Binder design against HlyU: worked problems

The target is the transcriptional activator HlyU from Glaciecola.

Target sequence: MDLKKLENSSKEAESLLKTLANSNRLMILCYLIKGPMTVSGLSESLALSQSAVSQHLLRLKQSNIVLVESKGKHAWYRIDSAEVTALMAVIQLIYCRNEEDLL

Starting binder sequence: SAERLERLRERASEALAEFKRRVLEDPDLDLDEAFDEFHLELLEIVDELEAEGDDDDEEREEFLDEALDMAEAYLDSAEAFIEQVERRR

The two are predicted to dock like this:
Amino acid sequence: MDLKKLENSSKEAESLLKTLANSNRLMILCYLIKGPMTVSGLSESLALSQSAVSQHLLRLKQSNIVLVESKGKHAWYRIDSAEVTALMAVIQLIYCRNEEDLL
Amino acid sequence: SAERLERLRERASEALAEFKRRVLEDPDLDLDEAFDEFHLELLEIVDELEAEGDDDDEEREEFLDEALDMAEAYLDSAEAFIEQVERRR
């Protein structure tokens, strides 16, 4: 067993989990699973200010969880992590088993 | 490093000043688009300064945490300015 590699992997996992440990960031990711969204779109959907949404997106972008593209005159965010997509699916499975009204 | 964070402050302050100028000078400006442009400019500044460092993982994490805290303050300032302008319209 390579103890140094195992230690590095656990630190990376810790960093990812710390980034995800915020209810507003989780909700942002829930919306982004459905498709790309803008800052203003997320702001309206979550009833958060544009600044608050922007701040969460900066954190997610710097953790390489989301990508941003400029289309027209707006910034469009989307998830760019298969690992985070899978984690969000598990979280939804646990907490949203009876999601008839969310569709 | 402290030097990179001071450079972030200088560039972000200049970007905020230009943002405020555009909002004041163009009453037809789409404020959501202008905010998005400012948001992207701050992101680019942080990315550039992070890339300039020869940091190990811990140093990089410390720089990014402080840089993002600083960028968040500038985002709050831009939003407060928009709210001030919208109240006067």

Every structure and every binding effect described here is computed, not measured in a laboratory.

1. Problem: The first mutant carries L43V and E50V, both in the binder's helix 2. L43 lies against the target's L58 and K61, while E50 has no steady target contact. Assuming this double mutant were built, would it beat the starting design at binding the target?

Solution: Most likely, yes; the prediction is a plain improvement, and this mutant becomes the working design. V43 keeps L58 but gives up K61, and V50 only grazes Q62. Elsewhere, the binder's D36 gains contact with H74, L40 with S70 and L64 with Q62, while L75 loses L58. These shifts are mixed, so they don't settle which mutation helps, or why.

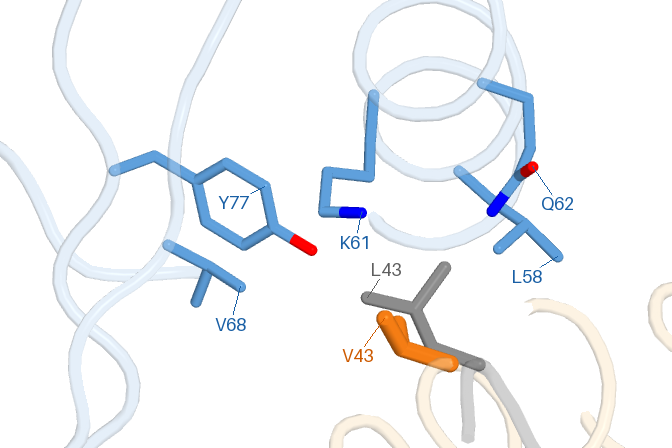
Close-up of L43V near the target's L58, K61, Q62, V68 and Y77, with the old side chain in gray, the new one in orange and the target's residues in blue. Dashes in these pictures mark polar contacts in a single prediction; the text counts only contacts that most of the models share.

2. Problem: L64T and D65Y both fall in the binder's helix 3. L64 rests on the target's Q62, and D65 forms a salt bridge with R59. If you tried the pair in the working design, what outcome for binding would you anticipate?

Solution: Essentially no change is predicted, so the working design stays. T64 still touches Q62, but Y65 only brushes R59. Tyrosine has no negative charge to pair with arginine, yet the pair breaks even, which suggests that this salt bridge adds little here.

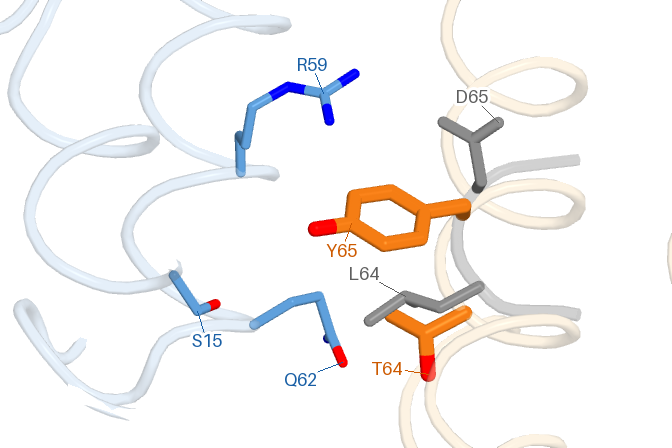
Close-up of L64T and D65Y near the target's S15, R59 and Q62.

3. Problem: E33Q is in helix 2 and E79P in helix 3. The binder's E33 sits against the target's K73 and H74. E79 hydrogen-bonds to S49 and to the backbone of Q50 and S51, and also touches S51. What does this mutant do to predicted affinity for the target?

Solution: It lowers it, and the working design stays. Q33 keeps K73 but loses H74; P79 keeps only its contact with S51. The salt bridge from D65 to R59 goes too. A likely reason is that proline's side chain can't replace glutamate's hydrogen bonds, though the pair doesn't separate the two mutations.

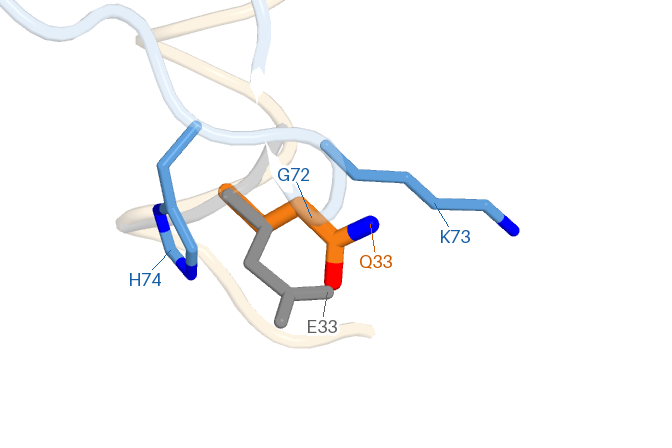
Close-up of E33Q near the target's G72, K73 and H74.

4. Problem: V43I is in helix 2 and L75R in helix 3. The binder's V43 lies on the target's L58, and L75 on S54 and Q55. Assuming this mutant were built, would it beat the working design at binding the target?

Solution: Probably not; it is predicted to fall far short, and the working design stays. The model doesn't settle on a reliable placement, so there are no new contacts to interpret. Arginine puts a positive charge where a nonpolar side chain sat, which may be the larger disturbance, but the pair can't prove it.

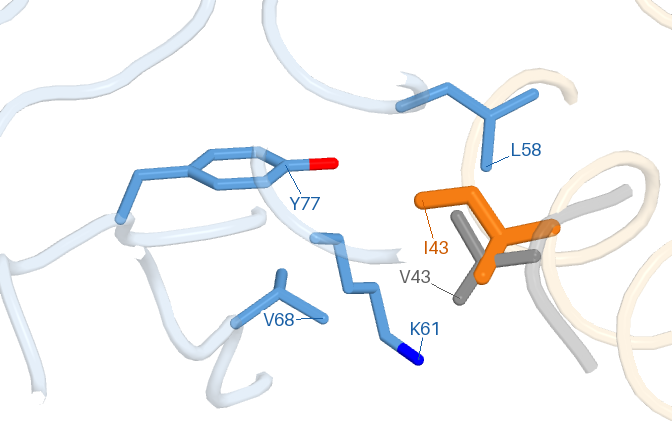
Close-up of V43I near the target's L58, K61, V68 and Y77.

5. Problem: Four mutations arrive together: F35W and L49A in helix 2, R60L and E72Q in helix 3. The binder's F35 touches the target's Q50 and S54. E72 touches Q55 and forms a salt bridge with R59. L49 and R60 have no steady target contact. If you tried all four, what outcome for binding would you anticipate?

Solution: An improvement is predicted, and this mutant becomes the working design. W35 touches Q50 and S51 and hydrogen-bonds to S54. Q72 gives up the salt bridge but hydrogen-bonds to Q55, and H39 gains V39. Tryptophan can offer a hydrogen bond that phenylalanine can't, which may help, but the four mutations share the credit.

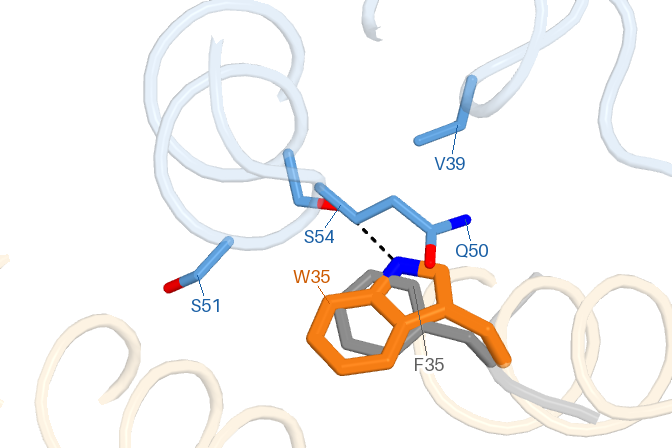
Close-up of F35W near the target's V39, Q50, S51 and S54.

6. Problem: D36T is in helix 2 and L68Y in helix 3. The binder's D36 hydrogen-bonds to the target's H74 and to the backbone of A75, touching both residues. L68 lies on L58 and R59. What does this mutant do to predicted affinity for the target?

Solution: It lowers it by a large margin, and the working design stays. T36 hydrogen-bonds to the backbone of K73 instead, while Y68 spreads onto Q55 and Q62. W35 loses S51 and its hydrogen bond to S54, and E33 loses H74. Y68's added contacts don't rescue the mutant; losing D36's own hydrogen bonds may be part of the reason.

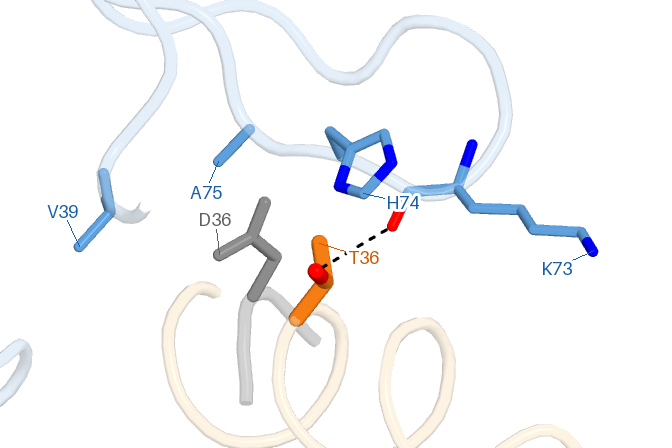
Close-up of D36T near the target's V39, K73, H74 and A75.

7. Problem: D32N is in helix 2 and Q72H in helix 3. The binder's D32 touches the target's S40; Q72 touches Q55 and hydrogen-bonds to it. Assuming this mutant were built, would it beat the working design at binding the target?

Solution: Probably not; the two are predicted to be about even, so the working design stays. N32 adds a hydrogen bond to Q50, and H72 bonds to the backbone of Q55. D65 loses its salt bridge with R59. All the new side chains are polar, which may be why these polar surroundings accept them.

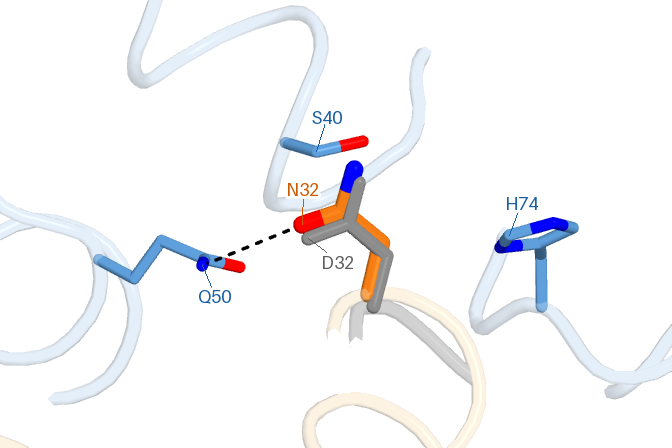
Close-up of D32N near the target's S40, Q50 and H74.

8. Problem: L40F is in helix 2 and Q72E in helix 3. The binder's L40 lies on the target's V68, S70 and A75, and Q72 touches and hydrogen-bonds to Q55. If you tried this pair, what outcome for binding would you anticipate?

Solution: Essentially no change is predicted, and the working design stays. F40 keeps V68 and S70, trading A75 for E69. E72 keeps touching Q55 and regains a salt bridge with R59. Phenylalanine is bulkier but still nonpolar, which may explain why it is tolerated.

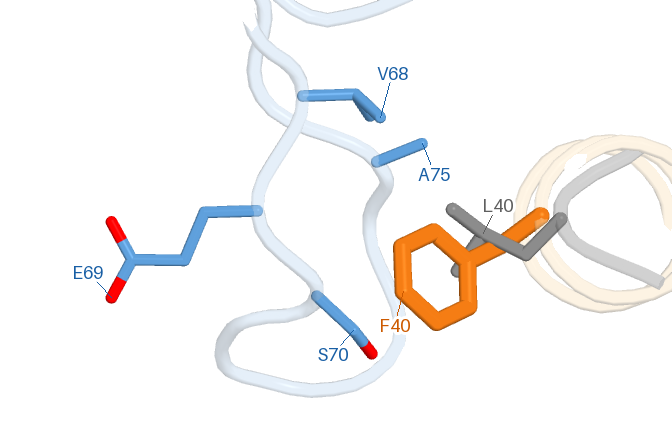
Close-up of L40F near the target's V68, E69, S70 and A75.

9. Problem: L40F returns, now with E79Y in helix 3. The binder's L40 touches the target's V68, S70 and A75. E79 touches S49 and S51, and hydrogen-bonds to S49 and to the backbone of Q50 and S51. What does this mutant do to predicted affinity for the target?

Solution: It leaves it about unchanged, and the working design stays. F40 keeps all of leucine's contacts and adds E69. Y79 loses the hydrogen bonds but touches S49, Q50 and S51. The broad aromatic ring may make up for the lost bonds.

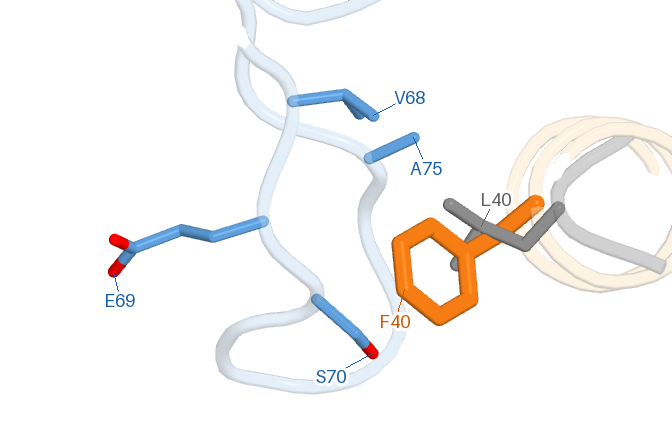
Close-up of L40F, in the mutant that also carries E79Y, near the target's V68, E69, S70 and A75.

10. Problem: D32S and E37D are in helix 2, L68M and L75D in helix 3. The binder's D32 touches the target's S40, E37 grazes K73, L68 lies on L58 and R59, and L75 on S51, S54 and Q55. Assuming this mutant were built, would it beat the working design at binding the target?

Solution: Probably not; it is predicted to fall short, and the working design stays. S32 has only faint contacts, D37 has none that hold, and M68 keeps both of its predecessor's. D75 hydrogen-bonds to Q55 but loses S54. Putting a charge in place of nonpolar L75 may cost more than that bond returns, though the other mutations cloud the picture.

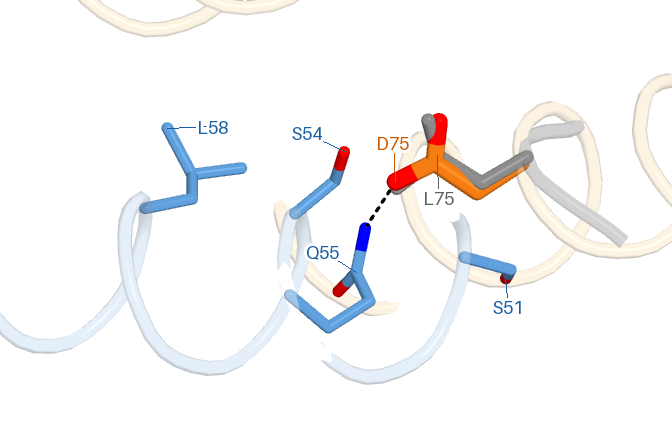
Close-up of L75D near the target's S51, S54, Q55 and L58.

11. Problem: Q72T and E79Y are both in helix 3. The binder's Q72 touches and hydrogen-bonds to the target's Q55. E79 touches S49 and S51, with hydrogen bonds to S49 and to the backbone of Q50 and S51. If you tried this pair, what outcome for binding would you anticipate?

Solution: Essentially no change is predicted, and the working design stays. T72 still touches Q55 without the hydrogen bond, and Y79 again covers S49, Q50 and S51. As before, the ring's contact may offset the lost bonds.

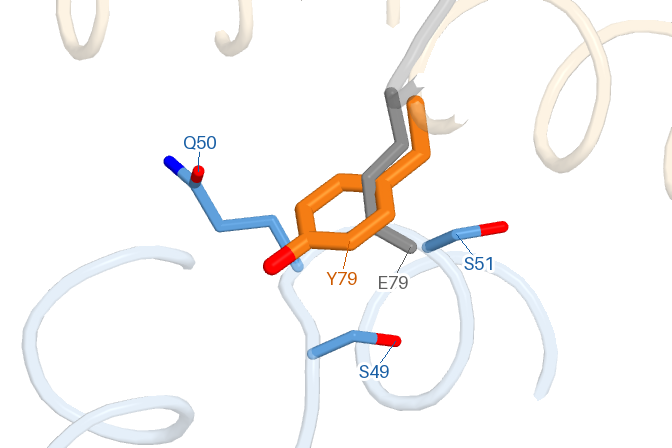
Close-up of E79Y near the target's S49, Q50 and S51.

12. Problem: E33W, D36I and V50R are in helix 2, E79H in helix 3. The binder's E33 touches the target's K73 and H74; D36 hydrogen-bonds to H74 and to the backbone of A75; V50 grazes Q62; E79 hydrogen-bonds to S49 and to the backbone of Q50 and S51. What does this mutant do to predicted affinity for the target?

Solution: It lowers it by a large margin, and the working design stays. The model finds no dependable placement, so the new contacts can't be read. Three acidic side chains disappear at once, which may weaken the match to the target's basic K73, but no single mutation can be blamed.

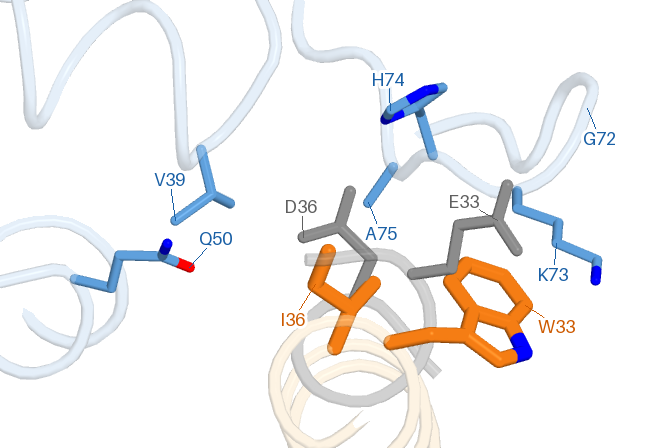
Close-up of E33W and D36I near the target's V39, Q50, G72, K73, H74 and A75.

13. Problem: E33Q and D36Y are both in helix 2. The binder's E33 touches the target's K73 and H74, and D36 hydrogen-bonds to H74 and to the backbone of A75. Assuming this mutant were built, would it beat the working design at binding the target?

Solution: Probably not; it is predicted to fall far short, and the working design stays. Q33 keeps only K73. Y36 turns to S40, hydrogen-bonding to its side chain and backbone, and still touches H74. W35 loses S51 and S54. The missing negative charges near K73 may contribute.

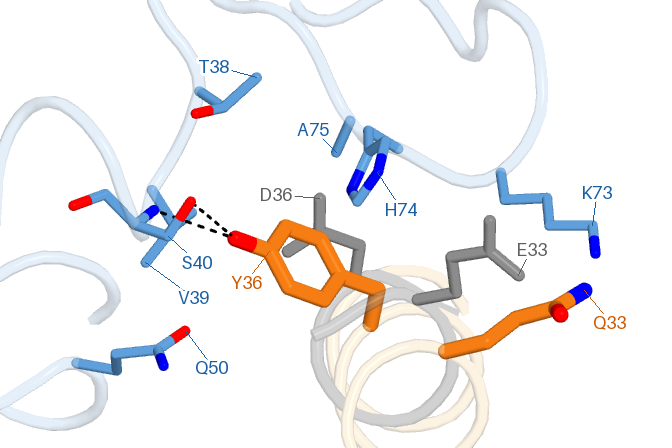
Close-up of E33Q and D36Y near the target's T38, V39, S40, Q50, K73, H74 and A75.

14. Problem: L40I and L42F are in helix 2, E61D and L75E in helix 3. The binder's L40 touches the target's V68, S70 and A75; L42 grazes L58; E61 has no steady contact; L75 lies on S51, S54 and Q55. If you tried all four, what outcome for binding would you anticipate?

Solution: A decline is predicted, and the working design stays. I40 loses S70, F42 loses its faint contact, and E75 only skims its old partners. Charge in place of nonpolar L75 is again a plausible cause, but not an isolated one.

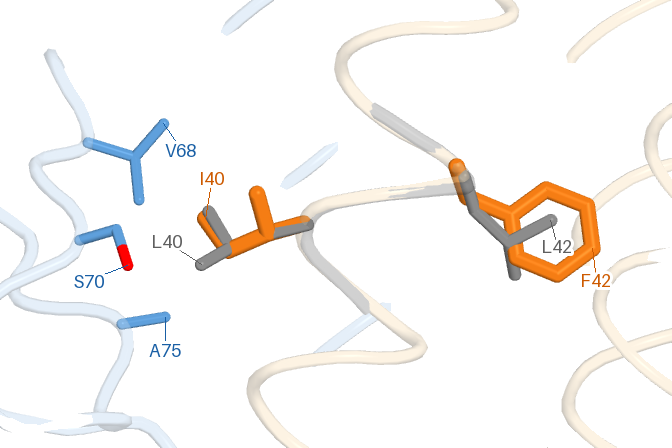
Close-up of L40I and L42F near the target's V68, S70 and A75.

15. Problem: E33Y, L42F, D47V and V50A are all in helix 2. The binder's E33 touches the target's K73 and H74; L42 grazes L58; D47 forms a salt bridge with K61 and a hydrogen bond to Q62; V50 grazes Q62. What does this mutant do to predicted affinity for the target?

Solution: It lowers it by a large margin, and the working design stays. Y33 keeps K73 only, F42 has no steady contact, and V47 and A50 just graze Q62. V43 also loses K61. Valine can't form D47's salt bridge, a likely part of the loss.

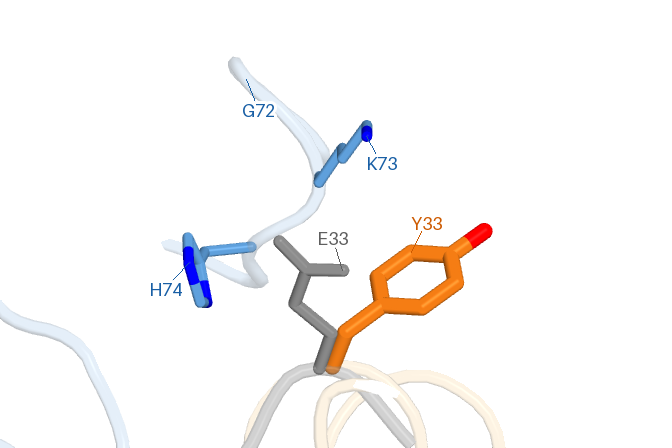
Close-up of E33Y near the target's G72, K73 and H74.

16. Problem: D36E and V43L are both in helix 2. The binder's D36 hydrogen-bonds to the target's H74 and to the backbone of A75, touching both; V43 lies on L58 and K61. Assuming this mutant were built, would it beat the working design at binding the target?

Solution: Probably not; it is predicted to fall far short, and the working design stays. E36 keeps both hydrogen bonds but no longer rests on A75, and L43 keeps both contacts. W35 loses its bond to S54, and E33 loses H74. Since the charge remains, glutamate's extra length may be the trouble, though V43L could share the blame.

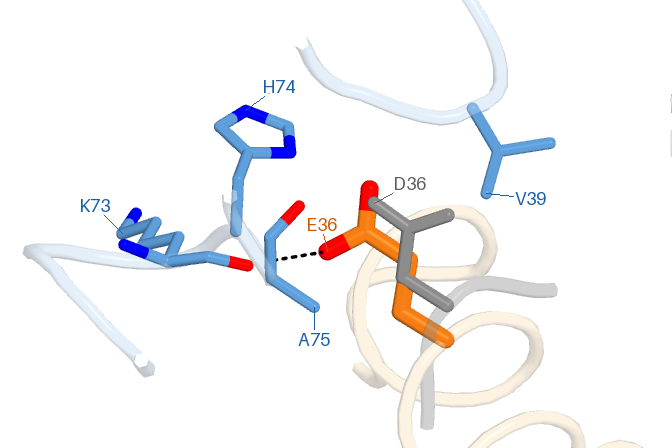
Close-up of D36E near the target's V39, K73, H74 and A75.

17. Problem: W35L, E37Y and V46Y are in helix 2, E79H in helix 3. The binder's W35 touches the target's Q50 and S51 and hydrogen-bonds to S54; E37 grazes K73; V46 lies on Q62; E79 hydrogen-bonds to S49 and to the backbone of Q50 and S51. If you tried all four, what outcome for binding would you anticipate?

Solution: A large decline is predicted, and the working design stays. L35 has no steady contact, Y46 only grazes Q62, and H79 touches Q50 and S51 without the hydrogen bonds. Y37 gains K73. Leucine lacks tryptophan's aromatic ring and hydrogen bond, a likely part of the loss.

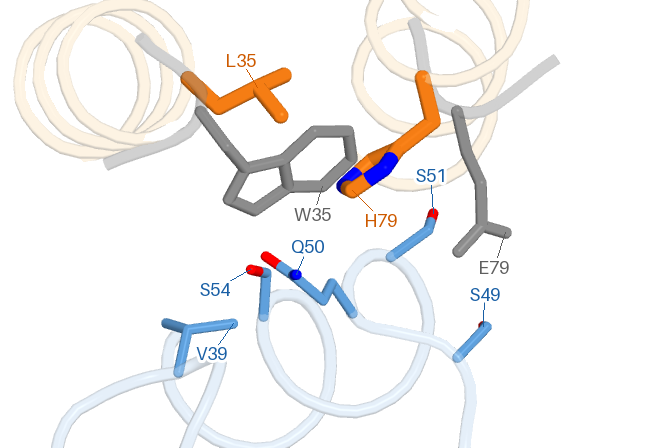
Close-up of W35L and E79H near the target's V39, S49, Q50, S51 and S54.

The overall best is therefore the mutant from problem 5, which also carries the mutations from problem 1. It is predicted to bind far better than the starting design.

Final binder sequence: SAERLERLRERASEALAEFKRRVLEDPDLDLDEAWDEFHLELVEIVDEAVAEGDDDDEELEEFLDEALDMAQAYLDSAEAFIEQVERRR

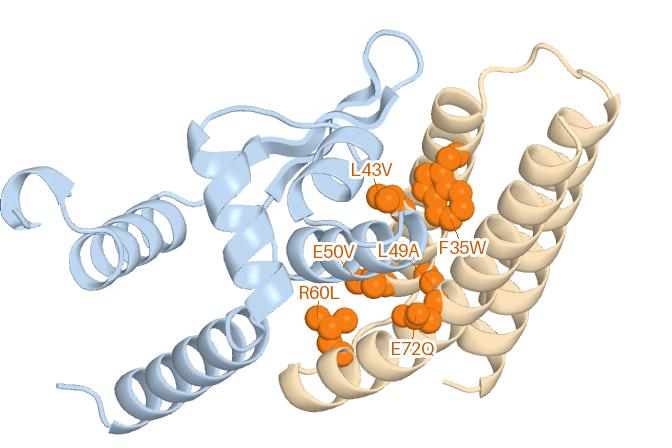
The whole final complex, with the target in pale blue, the binder in pale orange and the side chains that differ from the start as orange spheres.

What does this target want from a binder? The predictions favor a helix 2 that keeps D36 opposite H74 and A75: T, I, Y and even E all accompany large declines, though always alongside other mutations. They favor E33 near K73 and H74, where no replacement tried does well, and D47 facing K61. At position 35 they favor a large aromatic side chain, with W in the best design. Position 40 wants a nonpolar side chain, and L or F serves about equally. Position 43 appears best as V, since I and L both appear in much weaker mutants, but neither was tested alone.

On helix 3, the predictions favor nonpolar L75 by S51, S54 and Q55; avoid charge there, as R, D and E all accompany declines. Positions 72 and 79 are more forgiving: Q, H, E or T works about equally at 72, and Y can stand in for E at 79, whereas P and H appear only in weaker mutants. The salt bridge from D65 to R59 looks dispensable, so it is a poor place to seek gains.